The target was Rpo4, a subunit of the DNA-directed RNA polymerase of Thermofilaceae archaea. Its binding site comprised an exposed strand and neighbouring helices bearing aliphatic, aromatic and charged side chains.

Target sequence: MSSTLPRIINERNLTLAELREILEKEERVRELTNLERYTLEYARRFSKENDPQRARAKVEELIKTFDIPEDIAVQLVNLKPQDPGEIRLVFLPLSKVFSEEDYKRILEIVNSE

Starting minibinder, 63 residues: SAAEDAAEIRILEEDGPRAPKARLRIEEDPQGRRQEVLIFRYSDGVQTFVRRIPVATPDDDDQ

Predicted complex (target, then binder):
């Protein structure tokens, strides 16, 4: 028996900038639910990288360069760390070890204009 | 303020299961129509909730 459920073609973890952009577009055409308003307020308040396209590009660069999970790369872009200690906290769930050069490079990527 | 910013960053890091997490999914129905769907995940400390919200699609050629 064939499933009637939709097929998943693609899926991406969103940065807060991208989430904000999507919810702002929805708000122009309908009233947001309470959860959606909470989420939009959260995304506005905590996003440090505010350009959705730049945020996505940074996520992709981090994944490509460091072979880290997408959700970790998204956390780095959202956080916009200023020192290696903040990066180390995000990396705690990973088993991979990163060099000082890696940390320096990550800081350059997330803080680039 | 810097103190407020630090507290908010700490909440995000320490309250990770409760922070809304969102994925953008592209789904295709049996008729081949594609739809963008926003998938929210959040936790109230007891349960994890997942909400599936269709978002605006491109021009609707299927009318």

All structures and binding outcomes described here were computed, and none was measured.

## Design 1: E13P

Binder E13, in the helix, had no stable contact with the target. Proline left predicted binding unchanged. It made no stable contact either, and the starting design was retained.

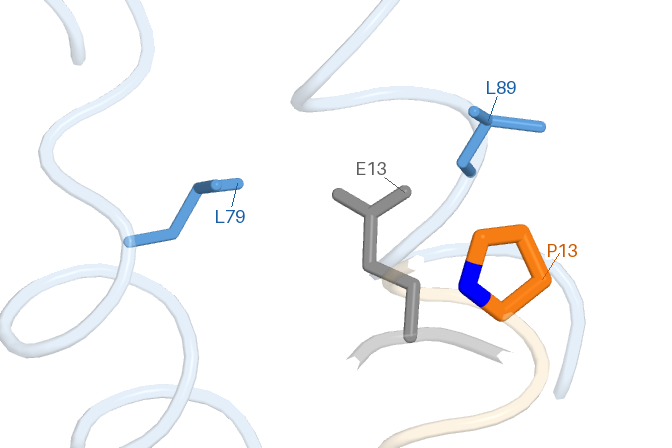
E13P with target L79 and L89, showing the old side chain in gray, the new one in orange and target residues in blue. Dashes in these pictures mark polar contacts in a single prediction; the discussion ignores those that don't recur across predictions.

## Design 2: F40L

Binder F40, on the second strand, lay against target L19, L23, L35 and T39. Leucine produced a large predicted gain and was carried forward. L40 touched only target T39, but binder A22 gained contact with target L14, and binder Y42 formed a hydrogen bond to target T39. The smaller side chain may have let the surrounding surfaces fit together better.

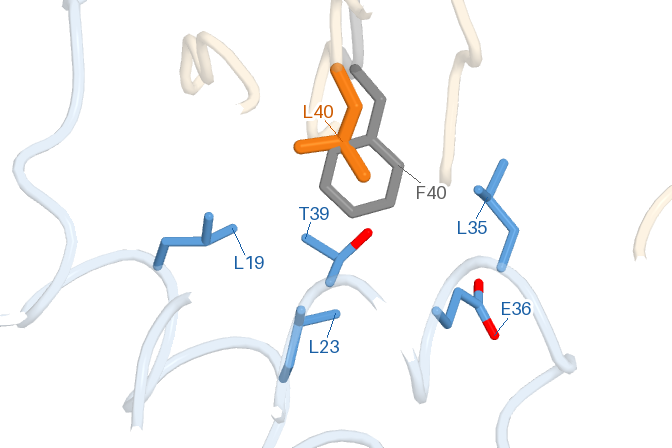
F40L with target L19, L23, L35, E36 and T39.

## Design 3: R23N

On the first strand, binder R23 contacted target N13 and formed a salt bridge with target E11. Asparagine made no appreciable difference to predicted binding and was not kept. It hydrogen-bonded to both residues and touched target R12, possibly compensating for the lost charge pair.

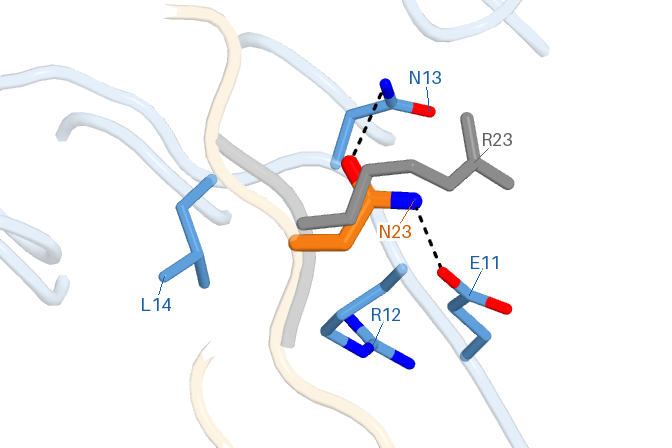
R23N beside target E11, R12, N13 and L14.

## Design 4: P20M

Binder P20 began the first strand, resting against target T39 and Y42. Methionine was predicted to boost binding, making this the best design so far. M20 kept both contacts and reached target L19, suggesting that a longer nonpolar chain better covered this hydrophobic surface. Binder E8, E13 and G16 also engaged target L35, Y38 and Y42, respectively, although binder L40 lost target T39.

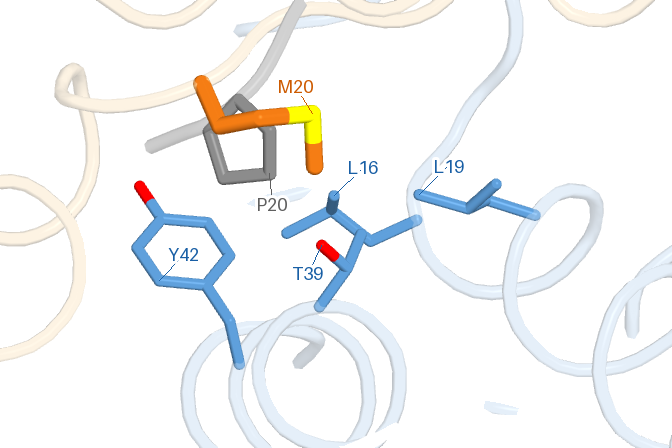
P20M with target L16, L19, T39 and Y42.

## Design 5: R18A and I26T

The backbone of binder loop residue R18 hydrogen-bonded to target Y42, while binder I26 met target I9 and N10 through packing and backbone pairing. Together the substitutions were neutral for predicted binding, and neither was retained. A18 only grazed target Y42, and binder E27 lost target P6. T26 preserved both backbone bonds and contact with target I9, perhaps because threonine, like isoleucine, is β-branched and suits a strand.

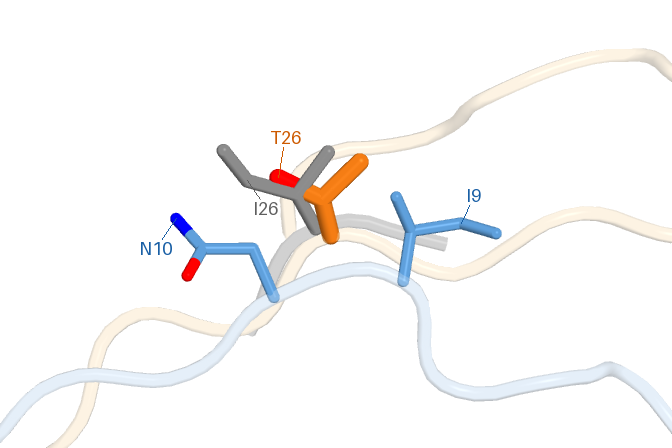
I26T opposite target I9 and N10.

## Design 6: R18L and L38F

This design replaced binder R18, with its backbone bond to target Y42, and second-strand L38, which touched target L19, I22 and L23. Predicted binding stayed level, and the pair was set aside. L18 contacted target Q75 instead, and F38 added target L14. Binder L24, L40 and V55 each lost a hydrophobic contact, so the ring may simply have redistributed the packing.

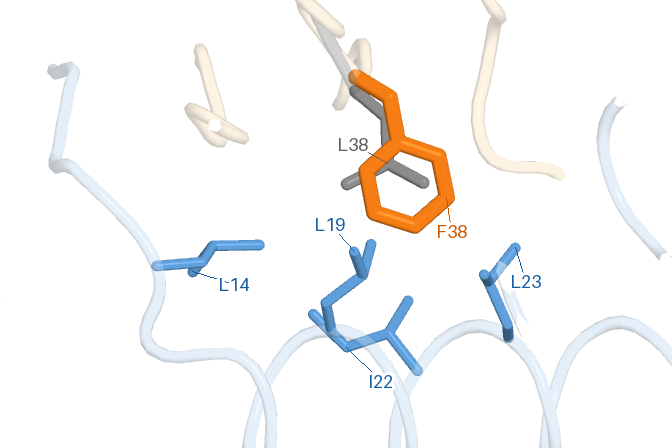
L38F with target L14, L19, I22 and L23.

## Design 7: R51W

Binder R51, on the third strand, leaned on target L35. Tryptophan caused a large predicted loss and was discarded. W51 still touched target L35 and binder L40 regained target T39, but binder A19 lost its hold on target Y42, as did binder L38 on target I22. The rigid ring may have disturbed the wider fit where flexible, charged arginine had not.

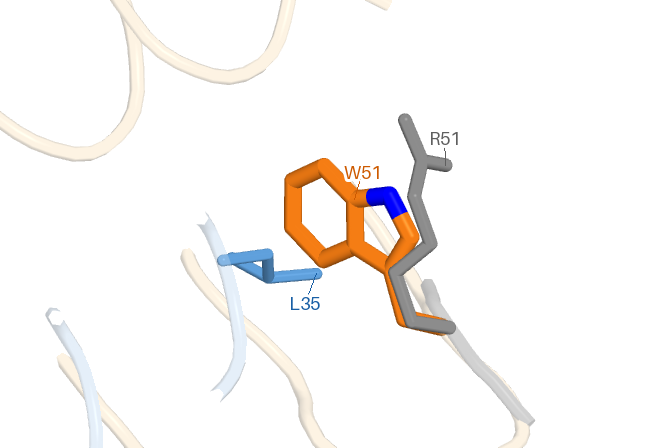
R51W next to target L35.

## Design 8: E28L

Binder E28, on the first strand, touched target R7 and I9, forming both a salt bridge and a backbone hydrogen bond with the arginine. Leucine gave neither a predicted gain nor a loss and was not adopted. The backbone bond and contact with target I9 survived, suggesting that the salt bridge was dispensable.

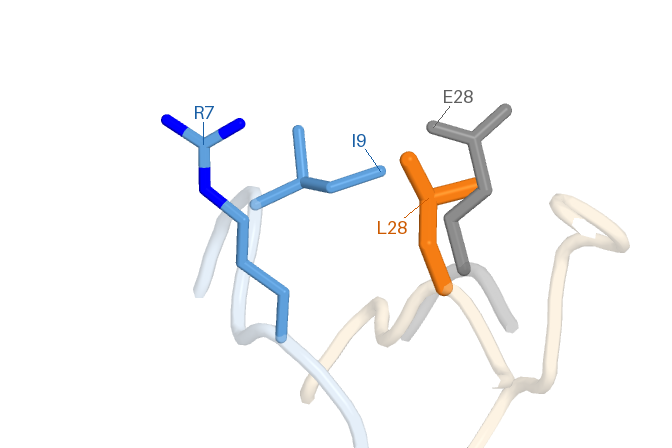
E28L with target R7 and I9.

## Design 9: P17I

In the loop after the helix, binder P17 touched target F46 and made a backbone hydrogen bond to target Y42. Isoleucine was predicted to diminish binding, so proline stayed. I17 exchanged those interactions for packing against target Y38 and Y42, and the binder helix rearranged its contacts. Proline's constrained backbone probably helped shape the loop for this aromatic patch.

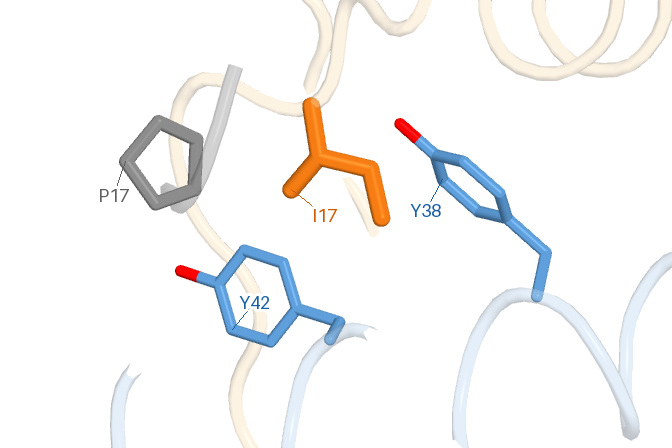
P17I with target Y38 and Y42, the old binder superimposed on the new pose.

## Design 10: V55L

Binder V55, in the loop after the third strand, sat against target I22 and E26. With leucine, predicted binding was comparable to the best design so far, which remained in place. L55 touched the same residues, apparently gaining little from its extra carbon.

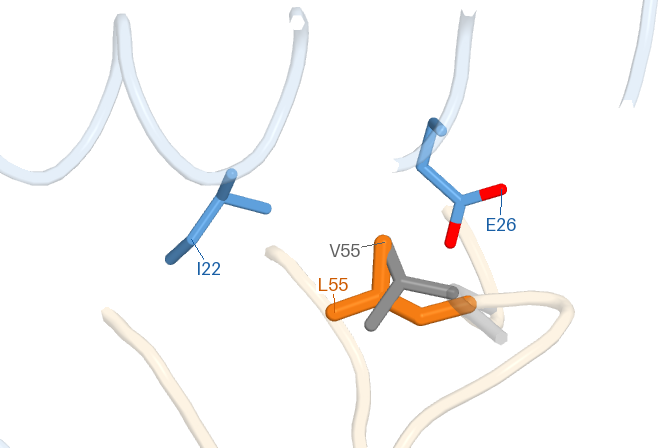
V55L beside target I22 and E26.

## Design 11: L12Y and R23T

Binder helix residue L12 contacted target Y38 and Y42, and binder R23 lay along target E11 to N13, salt-bridging the glutamate. The pair brought a large predicted loss and was dropped. Y12 retained only target Y38, while T23 replaced the salt bridge with a hydrogen bond. Binder E8, P17 and A19 also lost interactions. Since R23N had been tolerated, the bulkier tyrosine was the likelier cause, though neither substitution was tested alone.

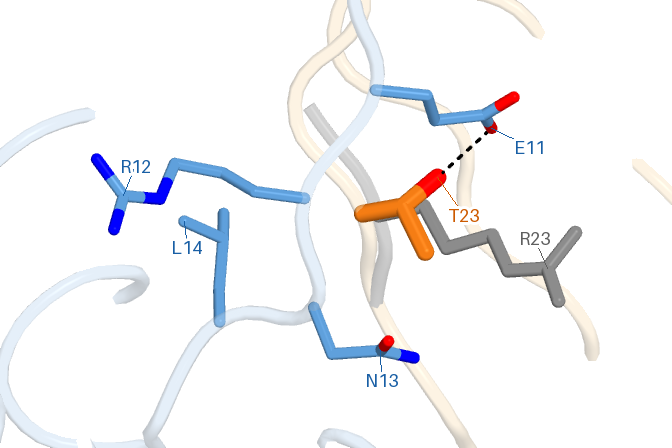
R23T along target E11, R12, N13 and L14.

## Design 12: I53K

On the third strand, binder I53 rested against target E36. Lysine was predicted to diminish binding greatly and was rejected. Despite the opportunity for a charge pair, K53 made no stable target contact. The pose shifted, and binder I9 and L12 both lost target Y38, although some new contacts formed elsewhere. Isoleucine's compact, nonpolar side chain may have helped seat the sheet.

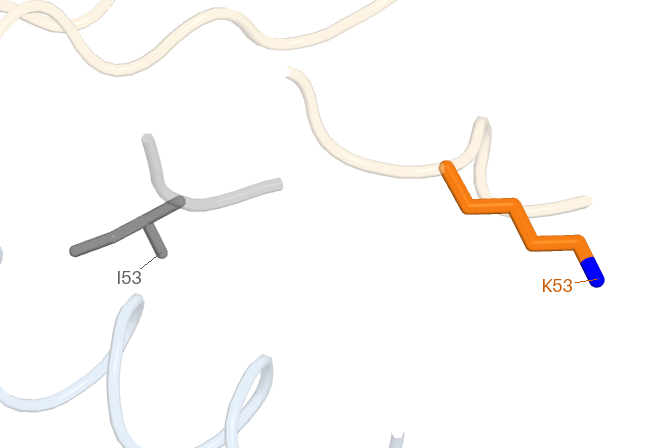
I53K, with the old binder superimposed on the new pose.

## Design 13: R18S

Binder R18, whose backbone bonded to target Y42, was here replaced alone. Predicted binding was essentially unaffected, and arginine was kept. S18 made only marginal contact with that tyrosine, implying that the bond contributed little.

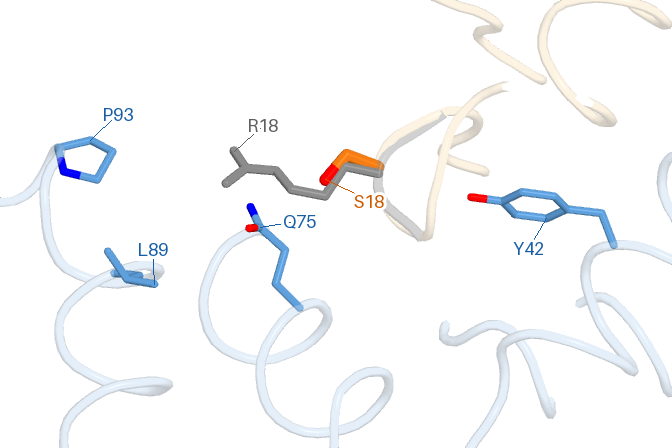
R18S with target Y42, Q75, L89 and P93.

## Design 14: E8I and V55L

Binder helix residue E8 touched target L35, and binder V55 touched target I22 and E26. The combination yielded a predicted gain and became the best design so far. Both new residues kept the same partners. Binder T57 gained a hydrogen bond to target E26 and contact with target V29, while binder Y42 lost target L35. Isoleucine plausibly suited the target leucine better than glutamate had. V55L alone had been neutral, pointing to E8I either by itself or in cooperation with it.

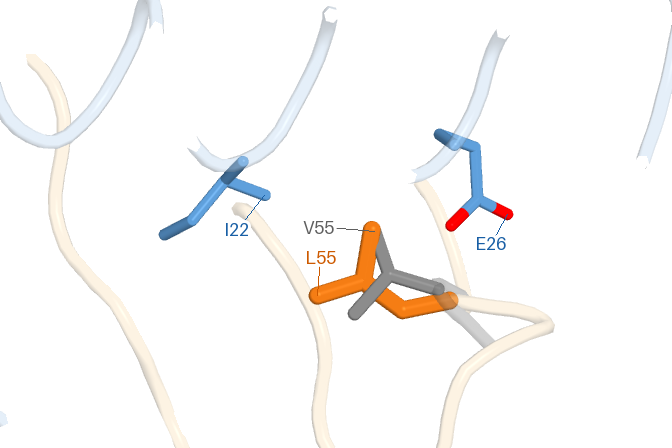
V55L with target I22 and E26.

## Design 15: R23G

Glycine removed the side chain of binder R23, which had spanned target E11 to N13 and paired with the glutamate's charge. Little changed in predicted binding, and the substitution was not carried forward. G23 merely brushed the target strand, and binder T57 lost target E26 and V29. As with R23N, the salt bridge appeared unnecessary.

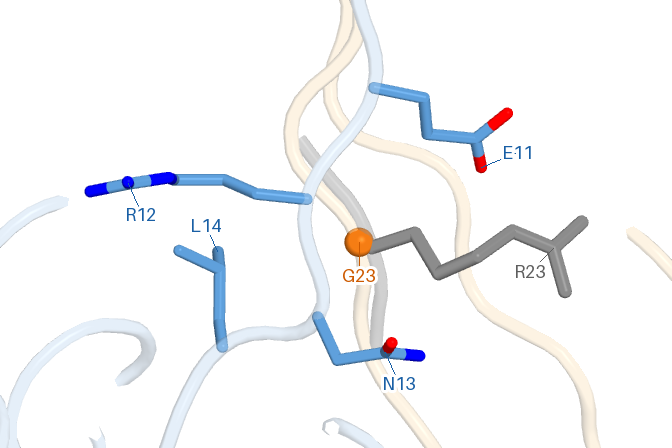
R23G opposite target E11, R12, N13 and L14.

## Design 16: E13L and I26F

Binder E13 contacted target Y38 from the helix, and binder I26 paired with target I9 and N10. Predicted binding held steady, and neither substitution was kept. L13 and F26 reproduced the earlier contacts, backbone bonds included, so their added nonpolar surface apparently found little more to cover.

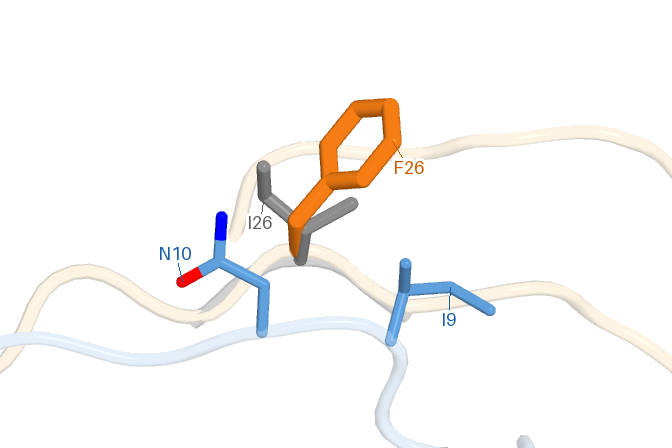
I26F beside target I9 and N10.

## Final design and target preferences

Design 14 was the best overall. It carried E8I, P20M, F40L and V55L, with a confidently modelled interface and a large predicted gain over the start.

Final sequence: SAAEDAAIIRILEEDGPRAMKARLRIEEDPQGRRQEVLILRYSDGVQTFVRRIPLATPDDDDQ

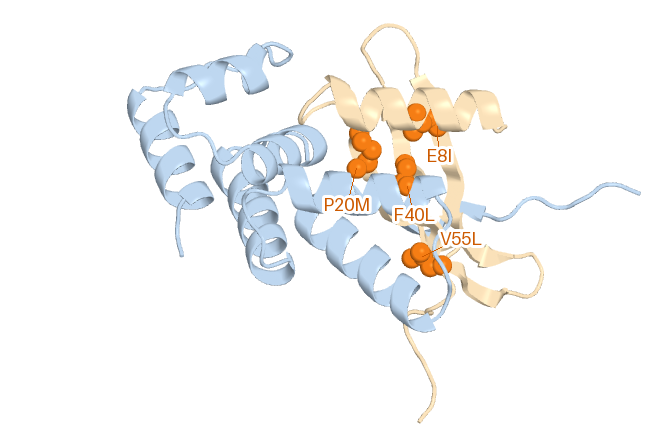
The final complex, with the target pale blue, the binder pale orange and side chains differing from the start as orange spheres.

The predictions favored a binder whose residues 22, 24, 26 and 28 paired through their backbones with the target segment from R7 to L14. Side chains at binder positions 23, 26 and 28 tolerated varied replacements, and the salt bridges at 23 and 28 were individually dispensable. Loop position 18 was also permissive.

Against the target helices, the predictions favored nonpolar side chains of suitable size: methionine at binder position 20 for target L19 and Y42, leucine rather than phenylalanine at binder position 40, and isoleucine at 8 alongside leucine at 55. They also favored keeping binder P17 and probably L12 against the target's aromatic patch, and binder R51 and I53 against target L35 and E36. The substitutions to avoid, by these predictions, were isoleucine in place of the loop proline, tryptophan at 51, lysine at 53, and L12Y combined with R23T.